# Substitutions in a minibinder against ForF

The target is the ForF protein from Sulfurihydrogenibium.

Target sequence: MELKEKLQKVQEKLENANINPDIDLEFFFFDENSNPLTKPYILVKYYPTETDVRESKIELSQSLLNEDVDNIVGFITFQIENFESEIDSVEFGGE

Starting binder sequence: NYLNERQMVRLKRLMKRIADKAKKEGIDNPAFDEQYQYVADMVKKGKKIDIEAFLREFESKVKDDPRAYSLFQRKVNKLRNLAQ

This is the structural model for those sequences.
Amino acid sequence: MELKEKLQKVQEKLENANINPDIDLEFFFFDENSNPLTKPYILVKYYPTETDVRESKIELSQSLLNEDVDNIVGFITFQIENFESEIDSVEFGGE
Amino acid sequence: NYLNERQMVRLKRLMKRIADKAKKEGIDNPAFDEQYQYVADMVKKGKKIDIEAFLREFESKVKDDPRAYSLFQRKVNKLRNLAQ
């Protein structure tokens, strides 16, 4: 599978995933000519309150990009869940 | 299924972000601003929305516009998840 097609499938799966409504994902996978970026990444924006946004950057390493689409999506989903959990712990004082 | 007061505030915030994304994507369809304003008015009045009825009305406004419908479909699961 070509890298461009793989990244398109990863983005499609994440956009259709059942992710927390207070989390937005921004995908930085392609340049202006639709070529894959050398260092593709995802910006995770978590809105835990009306006035707060917390951001995290998930970089897709070359070794990760060699995995199957489902493995890449699983890694990203896991990182999103870890980020959300870390933020929730700080805000609620470690339930 | 009617949203509670906290869910209504979350819906208002989510709809604002969706309407802003429609503008950034260049989607020329008034439905996103209309649905945002409807939710904002309901929050201001302390009224509640049935999420499934809201989604049906929203879909009906965008279904014949492929670009708008694509954005709606990317967000529909997130919108529905507010009701859980």

All structures and binding effects here are computed, and none has been tested by experiment.

## R13N + R17H + K78M + L82A

Against the target, this mutant is predicted to perform far worse than the template, the best design so far, which at this point is the starting binder. In the template, R17 and K78 form salt bridges with target D24 and hydrogen bonds to the target backbone. Binder R13 lies against target T49 and E50, and binder L82 against P21. The mutant has no reliable bound structure. Losing positive charge opposite an acidic surface is a plausible cause, although no substitution can be singled out.

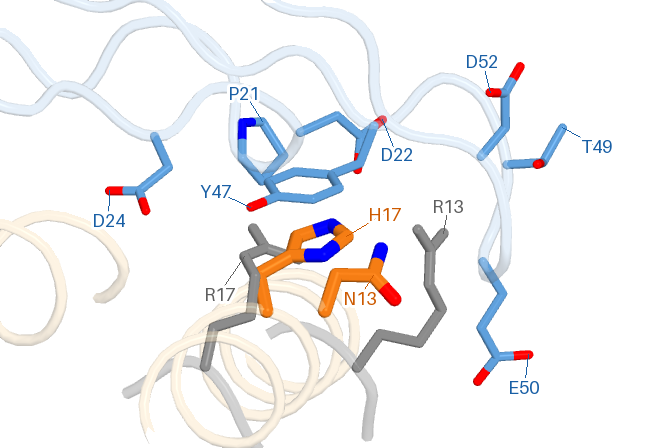
R17H and R13N near target P21, D24, Y47 and E50, with old side chains gray, new ones orange and target residues blue. Each close-up shows one of several predicted models, with close polar atoms joined by dashes; the text counts only contacts that most of the models share.

## R10Q + R13I

The predicted verdict on R10Q + R13I is greatly reduced binding. Neutral glutamine cannot keep the salt bridge from binder R10 to target D22, and isoleucine puts a branched hydrocarbon where R13 meets the polar target residues T49 and E50. Either may explain why the model cannot place this mutant with confidence.

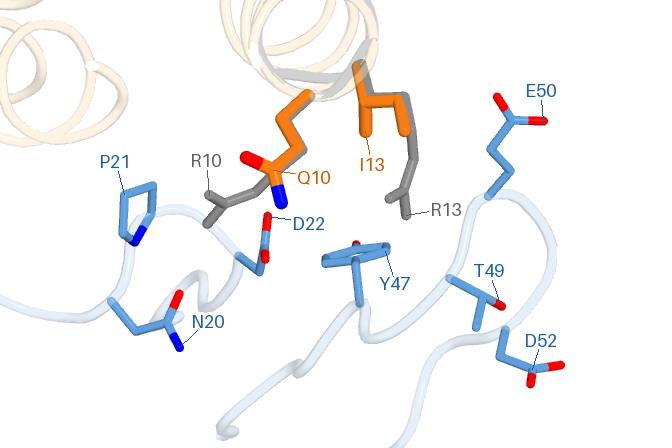
R13I and R10Q, overlaid on the template's pose, near target D22, T49 and E50.

## K12R + R13H

With K12R + R13H, predicted binding improves greatly. On helix 1, K12 has no steady target contact, whereas R12 forms a salt bridge with target E50. H13 gives up the arginine's contact with target T49, but rests against Y47 and E50 and hydrogen-bonds to the E50 backbone. The pair appears to divide the work, with arginine meeting the charge and the compact ring fitting the surface.

Elsewhere, binder L14 gains contact with target P21, and binder K78 with I19. Binder N81 trades its hydrogen bond with target N18 for one to the I19 backbone. This mutant becomes the template.

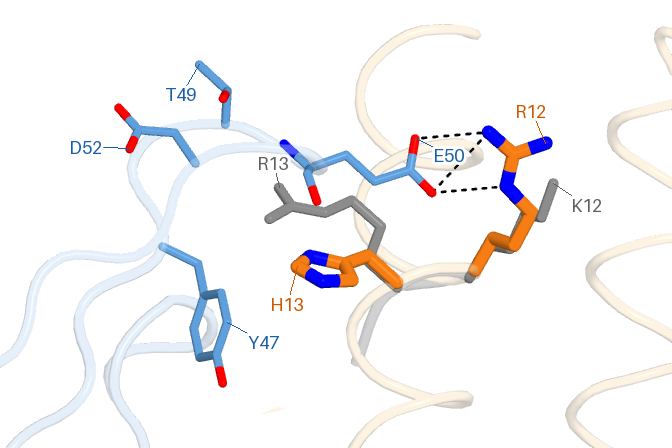
R13H and K12R beside target Y47, T49 and E50.

## H13L + R17F + K24Y + N81V

This mutant is expected to perform far worse than the template. Leucine, phenylalanine and valine cannot supply the side-chain hydrogen bonds that H13, R17 and N81 make to the backbone of target E50, P21 and I19, respectively. The salt bridge to target D24 from R17 is also forfeited, while binder K24 only grazes target E26 to begin with. No dependable complex emerges, perhaps because so many polar partners go unmet.

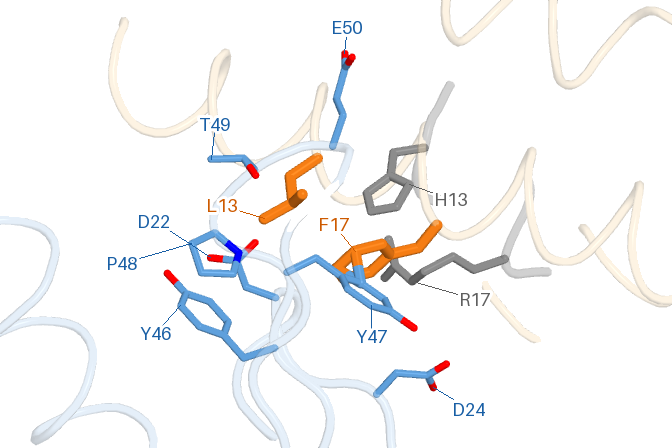
R17F and H13L near target D22, D24, Y47 and E50.

## V9R + N77Q + K78Q + Q84N

The computed verdict is improved binding. On helix 4, the longer Q77 settles against target I19, which N77 only brushes. Q78 gives up the lysine's salt bridge with target D24, but stays against N18 through P21, keeps the hydrogen bond to the I23 backbone and adds one to the N20 backbone. An amide can both donate and accept hydrogen bonds, which may suit this exposed loop.

Binder position 9 remains marginal to target E50, and position 84 has no steady contact before or after. The credit cannot be divided, and all four substitutions enter the template.

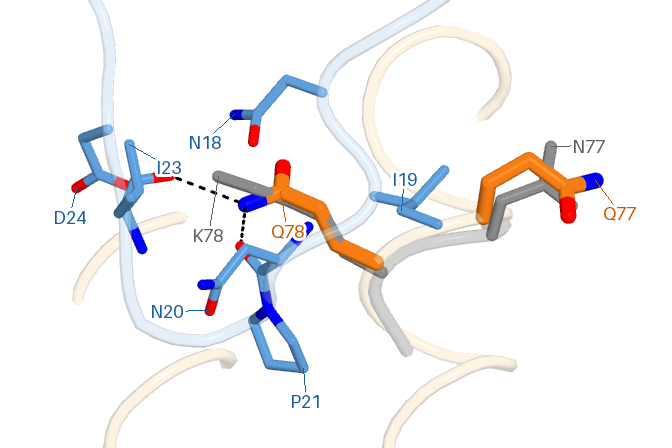
K78Q and N77Q beside target N18 through P21, I23 and D24.

## R9K + Q78M

Relative to the template, predicted binding deteriorates. Binder K9, like R9, only skims target E50. M78 still lies along target I19, N20 and P21, but loses contact with N18 and the hydrogen bonds to the N20 and I23 backbone. Binder N81 also slips away from P21. Methionine is close to glutamine in size, so the missing amide is the likeliest explanation.

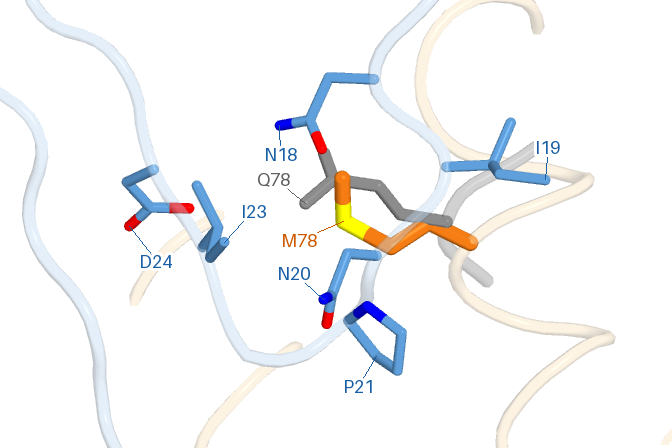
Q78M beside target I19, N20, P21 and I23.

## Q78I + L82F

In the model, this mutant performs far worse than the template. I78 touches target N18, I19 and P21 but makes no hydrogen bonds. The larger F82 meets only target P21, as leucine does, and binder N81 again loses that proline. Nonpolar contact seems a poor replacement for bonding to the backbone, though the phenylalanine may share the blame.

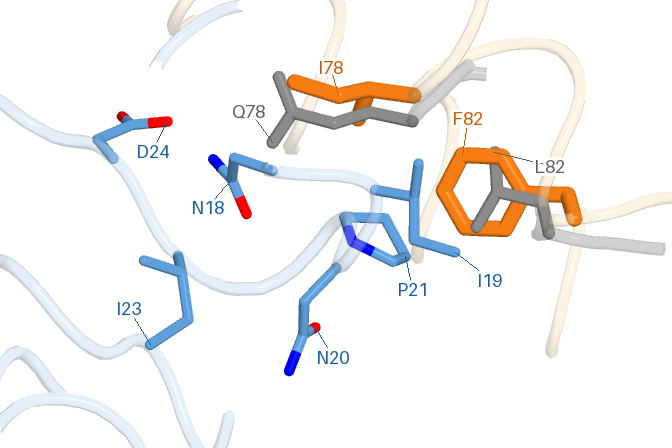
Q78I and L82F near target N18, I19, P21 and I23.

## K16R + Q73K

The predicted verdict on K16R + Q73K is greatly improved binding. Neither binder position touches the target steadily, before or after, but contacts shift elsewhere. Binder R10 gains a hydrogen bond to target N20, Q77 meets target N16, and Q78 bonds to the P21 backbone. Meanwhile, binder L14 loses its close contact with P21, Q78 leaves N18, and R74 loses a salt bridge with target E15.

Added positive charge near an acidic target may help, but the contacts do not explain a gain this large. Both substitutions are carried into the template.

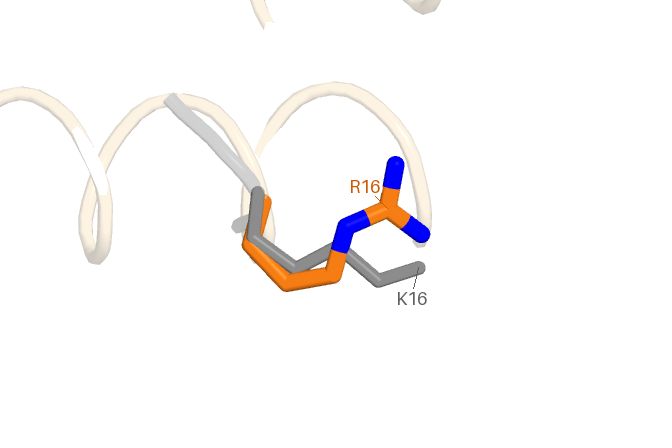
K16R, with no target residue near enough to be drawn.

## R10E + L82Y

With R10E + L82Y, expected binding deteriorates sharply, and the bound position becomes uncertain. In the template, R10 engages target N20 and D22, and glutamate would be expected to repel that aspartate. Tyrosine also brings a bulky ring to the place where binder L82 meets target P21.

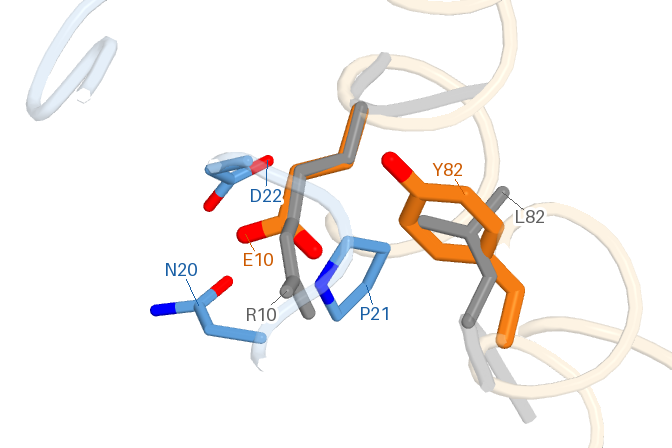
R10E and L82Y, overlaid on the template's pose, near target N20, P21 and D22.

## R9N + R17Y

This mutant is predicted to perform far worse than the template and has no convincing bound arrangement. Binder R9 is peripheral, whereas R17 bonds to the backbone of target P21, pairs with D24 and lies against Y47. Tyrosine cannot reproduce that charge pairing, making R17Y the stronger suspect.

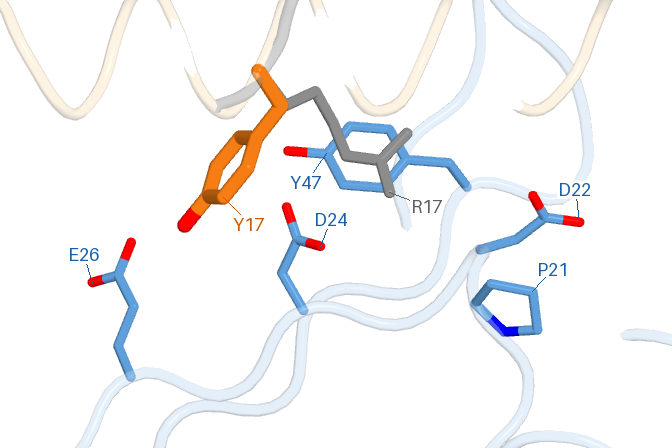
R17Y, overlaid on the template's pose, near target P21, D24 and Y47.

## L14Q + R17K + N81T + L82K

The modeled verdict is greatly reduced binding, with no trustworthy complex. Lysine keeps the charge at binder position 17 but lacks arginine's broad, flat hydrogen-bonding group. Threonine may be too short to replace N81 at the backbone of target A17 and I19. Polar residues also replace binder L82, which rests on target P21, and L14, which only skirts P21 and D24. With so much altered, lysine at 17 cannot be judged alone.

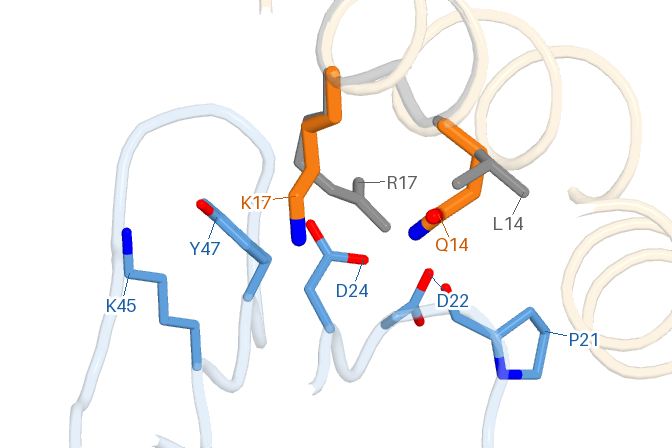
R17K and L14Q, overlaid on the template's pose, near target P21, D24 and Y47.

## R12F + R74L

Relative to the template, computed binding deteriorates greatly. Binder R12 pairs with target E50, and binder R74 lies against target E15. Hydrophobic replacements offer these glutamates no countercharge, which may be why no binding mode is predicted with confidence.

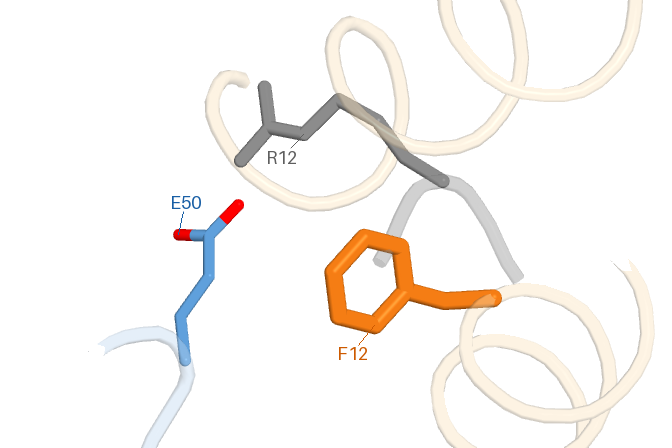
R12F beside target E50.

## H13R + Q78K

Against the target, this mutant is expected to perform far worse than the template. Both positions return to their starting residues. R13 forms salt bridges with target D22 and E50, but loses the histidine's contact with Y47 and its bond to the E50 backbone. K78 turns a hydrogen bond with target D24 into a salt bridge and keeps the bond to the I23 backbone, but loses that to P21. Here, backbone bonding and fit appear to be worth more than extra salt bridges.

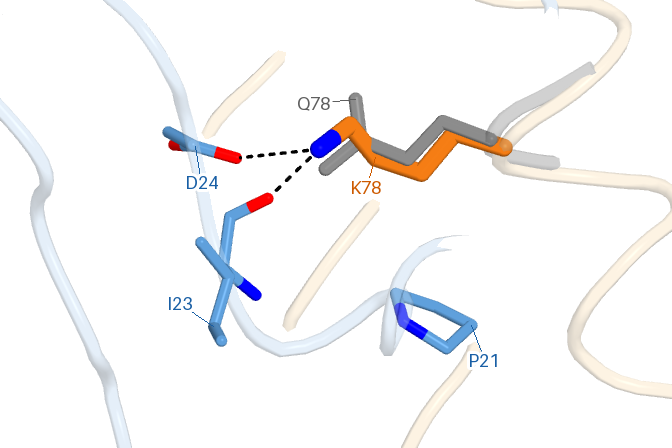
Q78K beside target P21, I23 and D24.

## R12L + R17M + R74L + L82V

The predicted verdict is greatly reduced binding. The substitutions remove the arginines facing target E50, D24 and E15, and shorten the side chain against target P21. The model finds no secure placement, consistent with a need for positive partners opposite these acids.

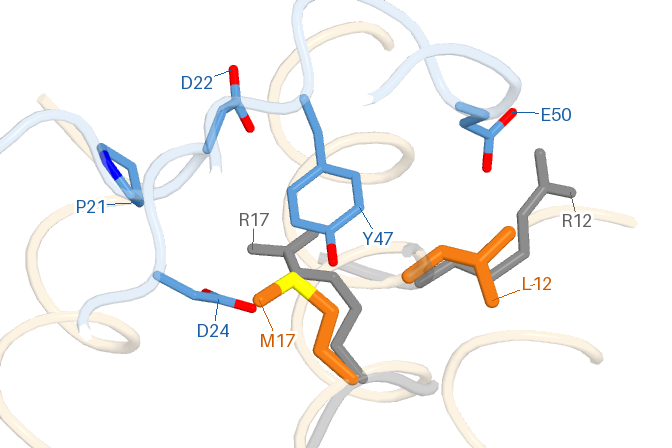
R17M and R12L, overlaid on the template's pose, near target D24, Y47 and E50.

## R17M + Q78F

With R17M + Q78F, predicted binding deteriorates steeply, leaving no credible bound structure. Binder R17 and Q78 converge from different helices on target D24 and the P21 backbone, and Q78 also bonds to the I23 backbone. Methionine and phenylalanine would probably leave these polar groups unsatisfied.

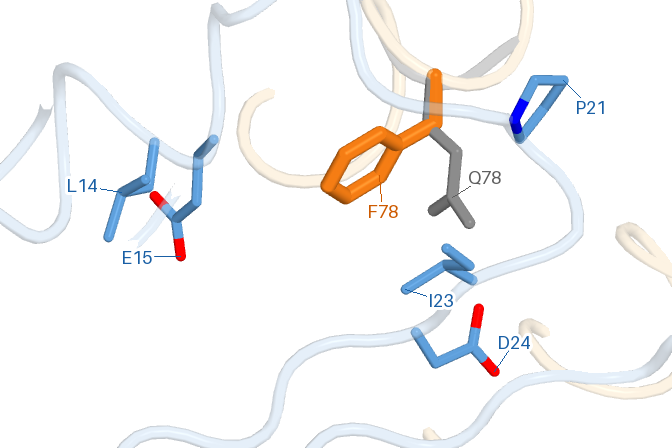
Q78F, overlaid on the template's pose, near target P21, I23 and D24.

## H13R + Q77N + Q78K + N84Q

This mutant is computed to perform far worse than the template. R13 and K78 again gain salt bridges while losing bonds to the backbone of target E50 and P21. N77 replaces simple contact with target N16 by a hydrogen bond to its backbone. Q84 loses the bond that N84 makes to target N18 in the template, and binder N81 loses its bond to the A17 backbone. Since H13R + Q78K already fares badly, the part played by the two amide substitutions is unclear.

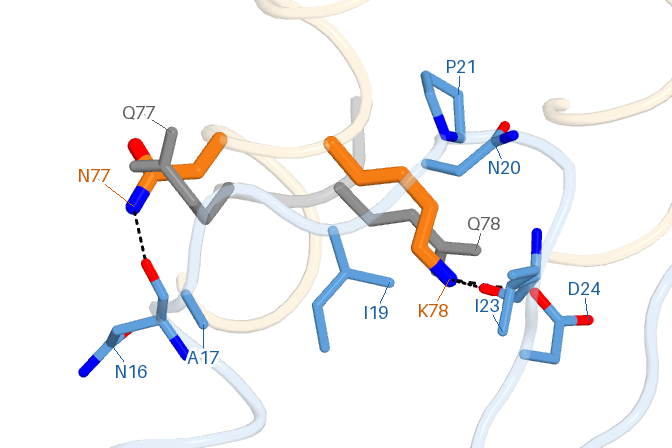
Q78K and Q77N near target N16, P21, I23 and D24.

## R74T + Q78V + N81T + L82I

The expected verdict is greatly reduced binding, and the mutant's position on the target is unresolved. In the template, these helix 4 residues reach target E15, D24 and the stretch from A17 to I23. The replacements all branch close to the backbone, so they may lack the reach, and such residues also tend to weaken helices.

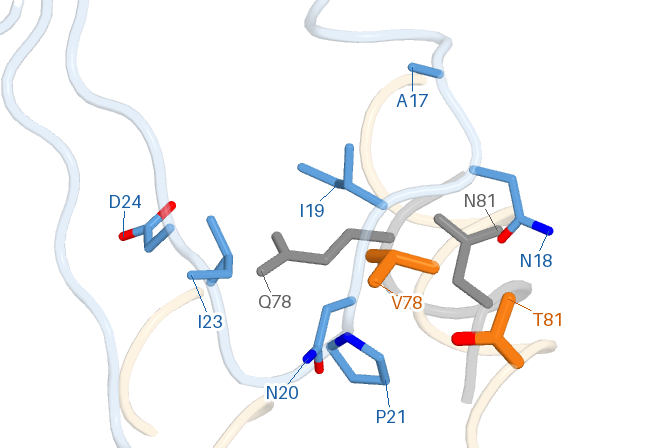
Q78V and N81T, overlaid on the template's pose, near target A17, I19, P21 and I23.

## H13R + K75W + Q77N + N84Q

Relative to the template, modeled binding deteriorates greatly, and no reliable complex is obtained. The substitutions replace H13 at target Y47 and E50, Q77 at N16 and N84 at N18, while tryptophan enters a binder position with no steady contact. Q78 is retained this time, which adds to the suspicion on H13R without isolating it.

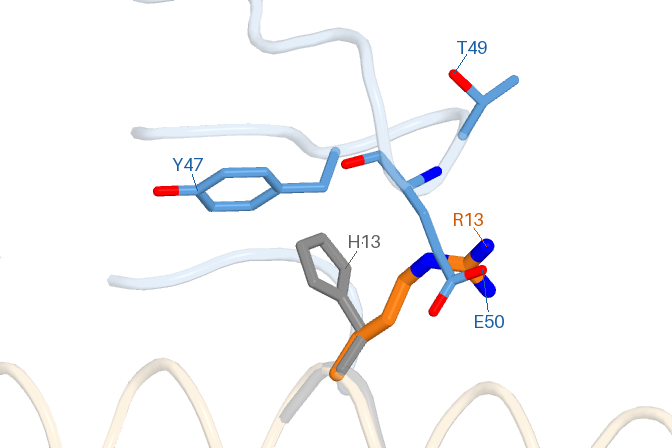
H13R, overlaid on the template's pose, near target Y47, T49 and E50.

## The final design

The best design is the template established by K16R + Q73K, and it also carries V9R, K12R, R13H, N77Q, K78Q and Q84N. It is predicted to bind far better than the starting binder, with a confidently modeled interface.

Final binder sequence: NYLNERQMRRLRHLMRRIADKAKKEGIDNPAFDEQYQYVADMVKKGKKIDIEAFLREFESKVKDDPRAYSLFKRKVQQLRNLAN

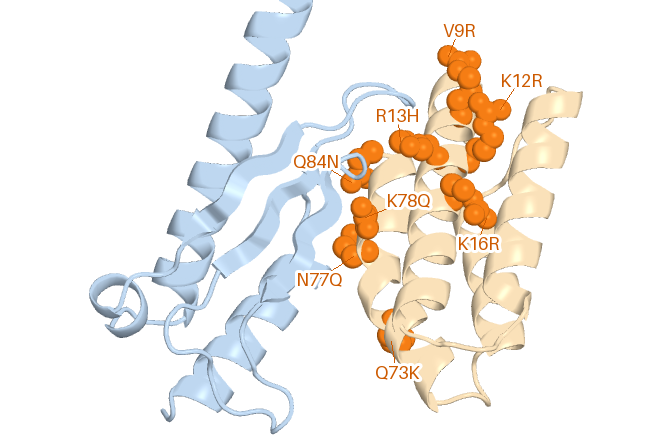
The final complex, with the target pale blue, the binder pale orange and side chains that differ from the start as orange spheres.

## What ForF wants from a binder

On helix 1, the predictions favor arginines at binder positions 10, 12 and 17, facing target D22, E50 and D24. At position 13 they favor histidine, which fits against target Y47 and bonds to the E50 backbone.

On helix 4 and the tail after it, they favor amides. Binder Q78 bonds to target D24 and the backbone of P21 and I23, and N81 to the backbone of A17 and I19, with Q77 at N16 and N84 at N18 in support. Binder L82 supplies a moderate hydrophobic surface for target P21, and R74 lies against E15. R16 and K73 are favored as a pair despite making no steady contact.

The predictions argue against removing or reversing the interface arginines' charges, placing hydrophobic residues opposite exposed backbone, and trading the hydrogen bonds at 13 and 78 for salt bridges. Because every mutant combines substitutions, these preferences are inferred from groups of changes.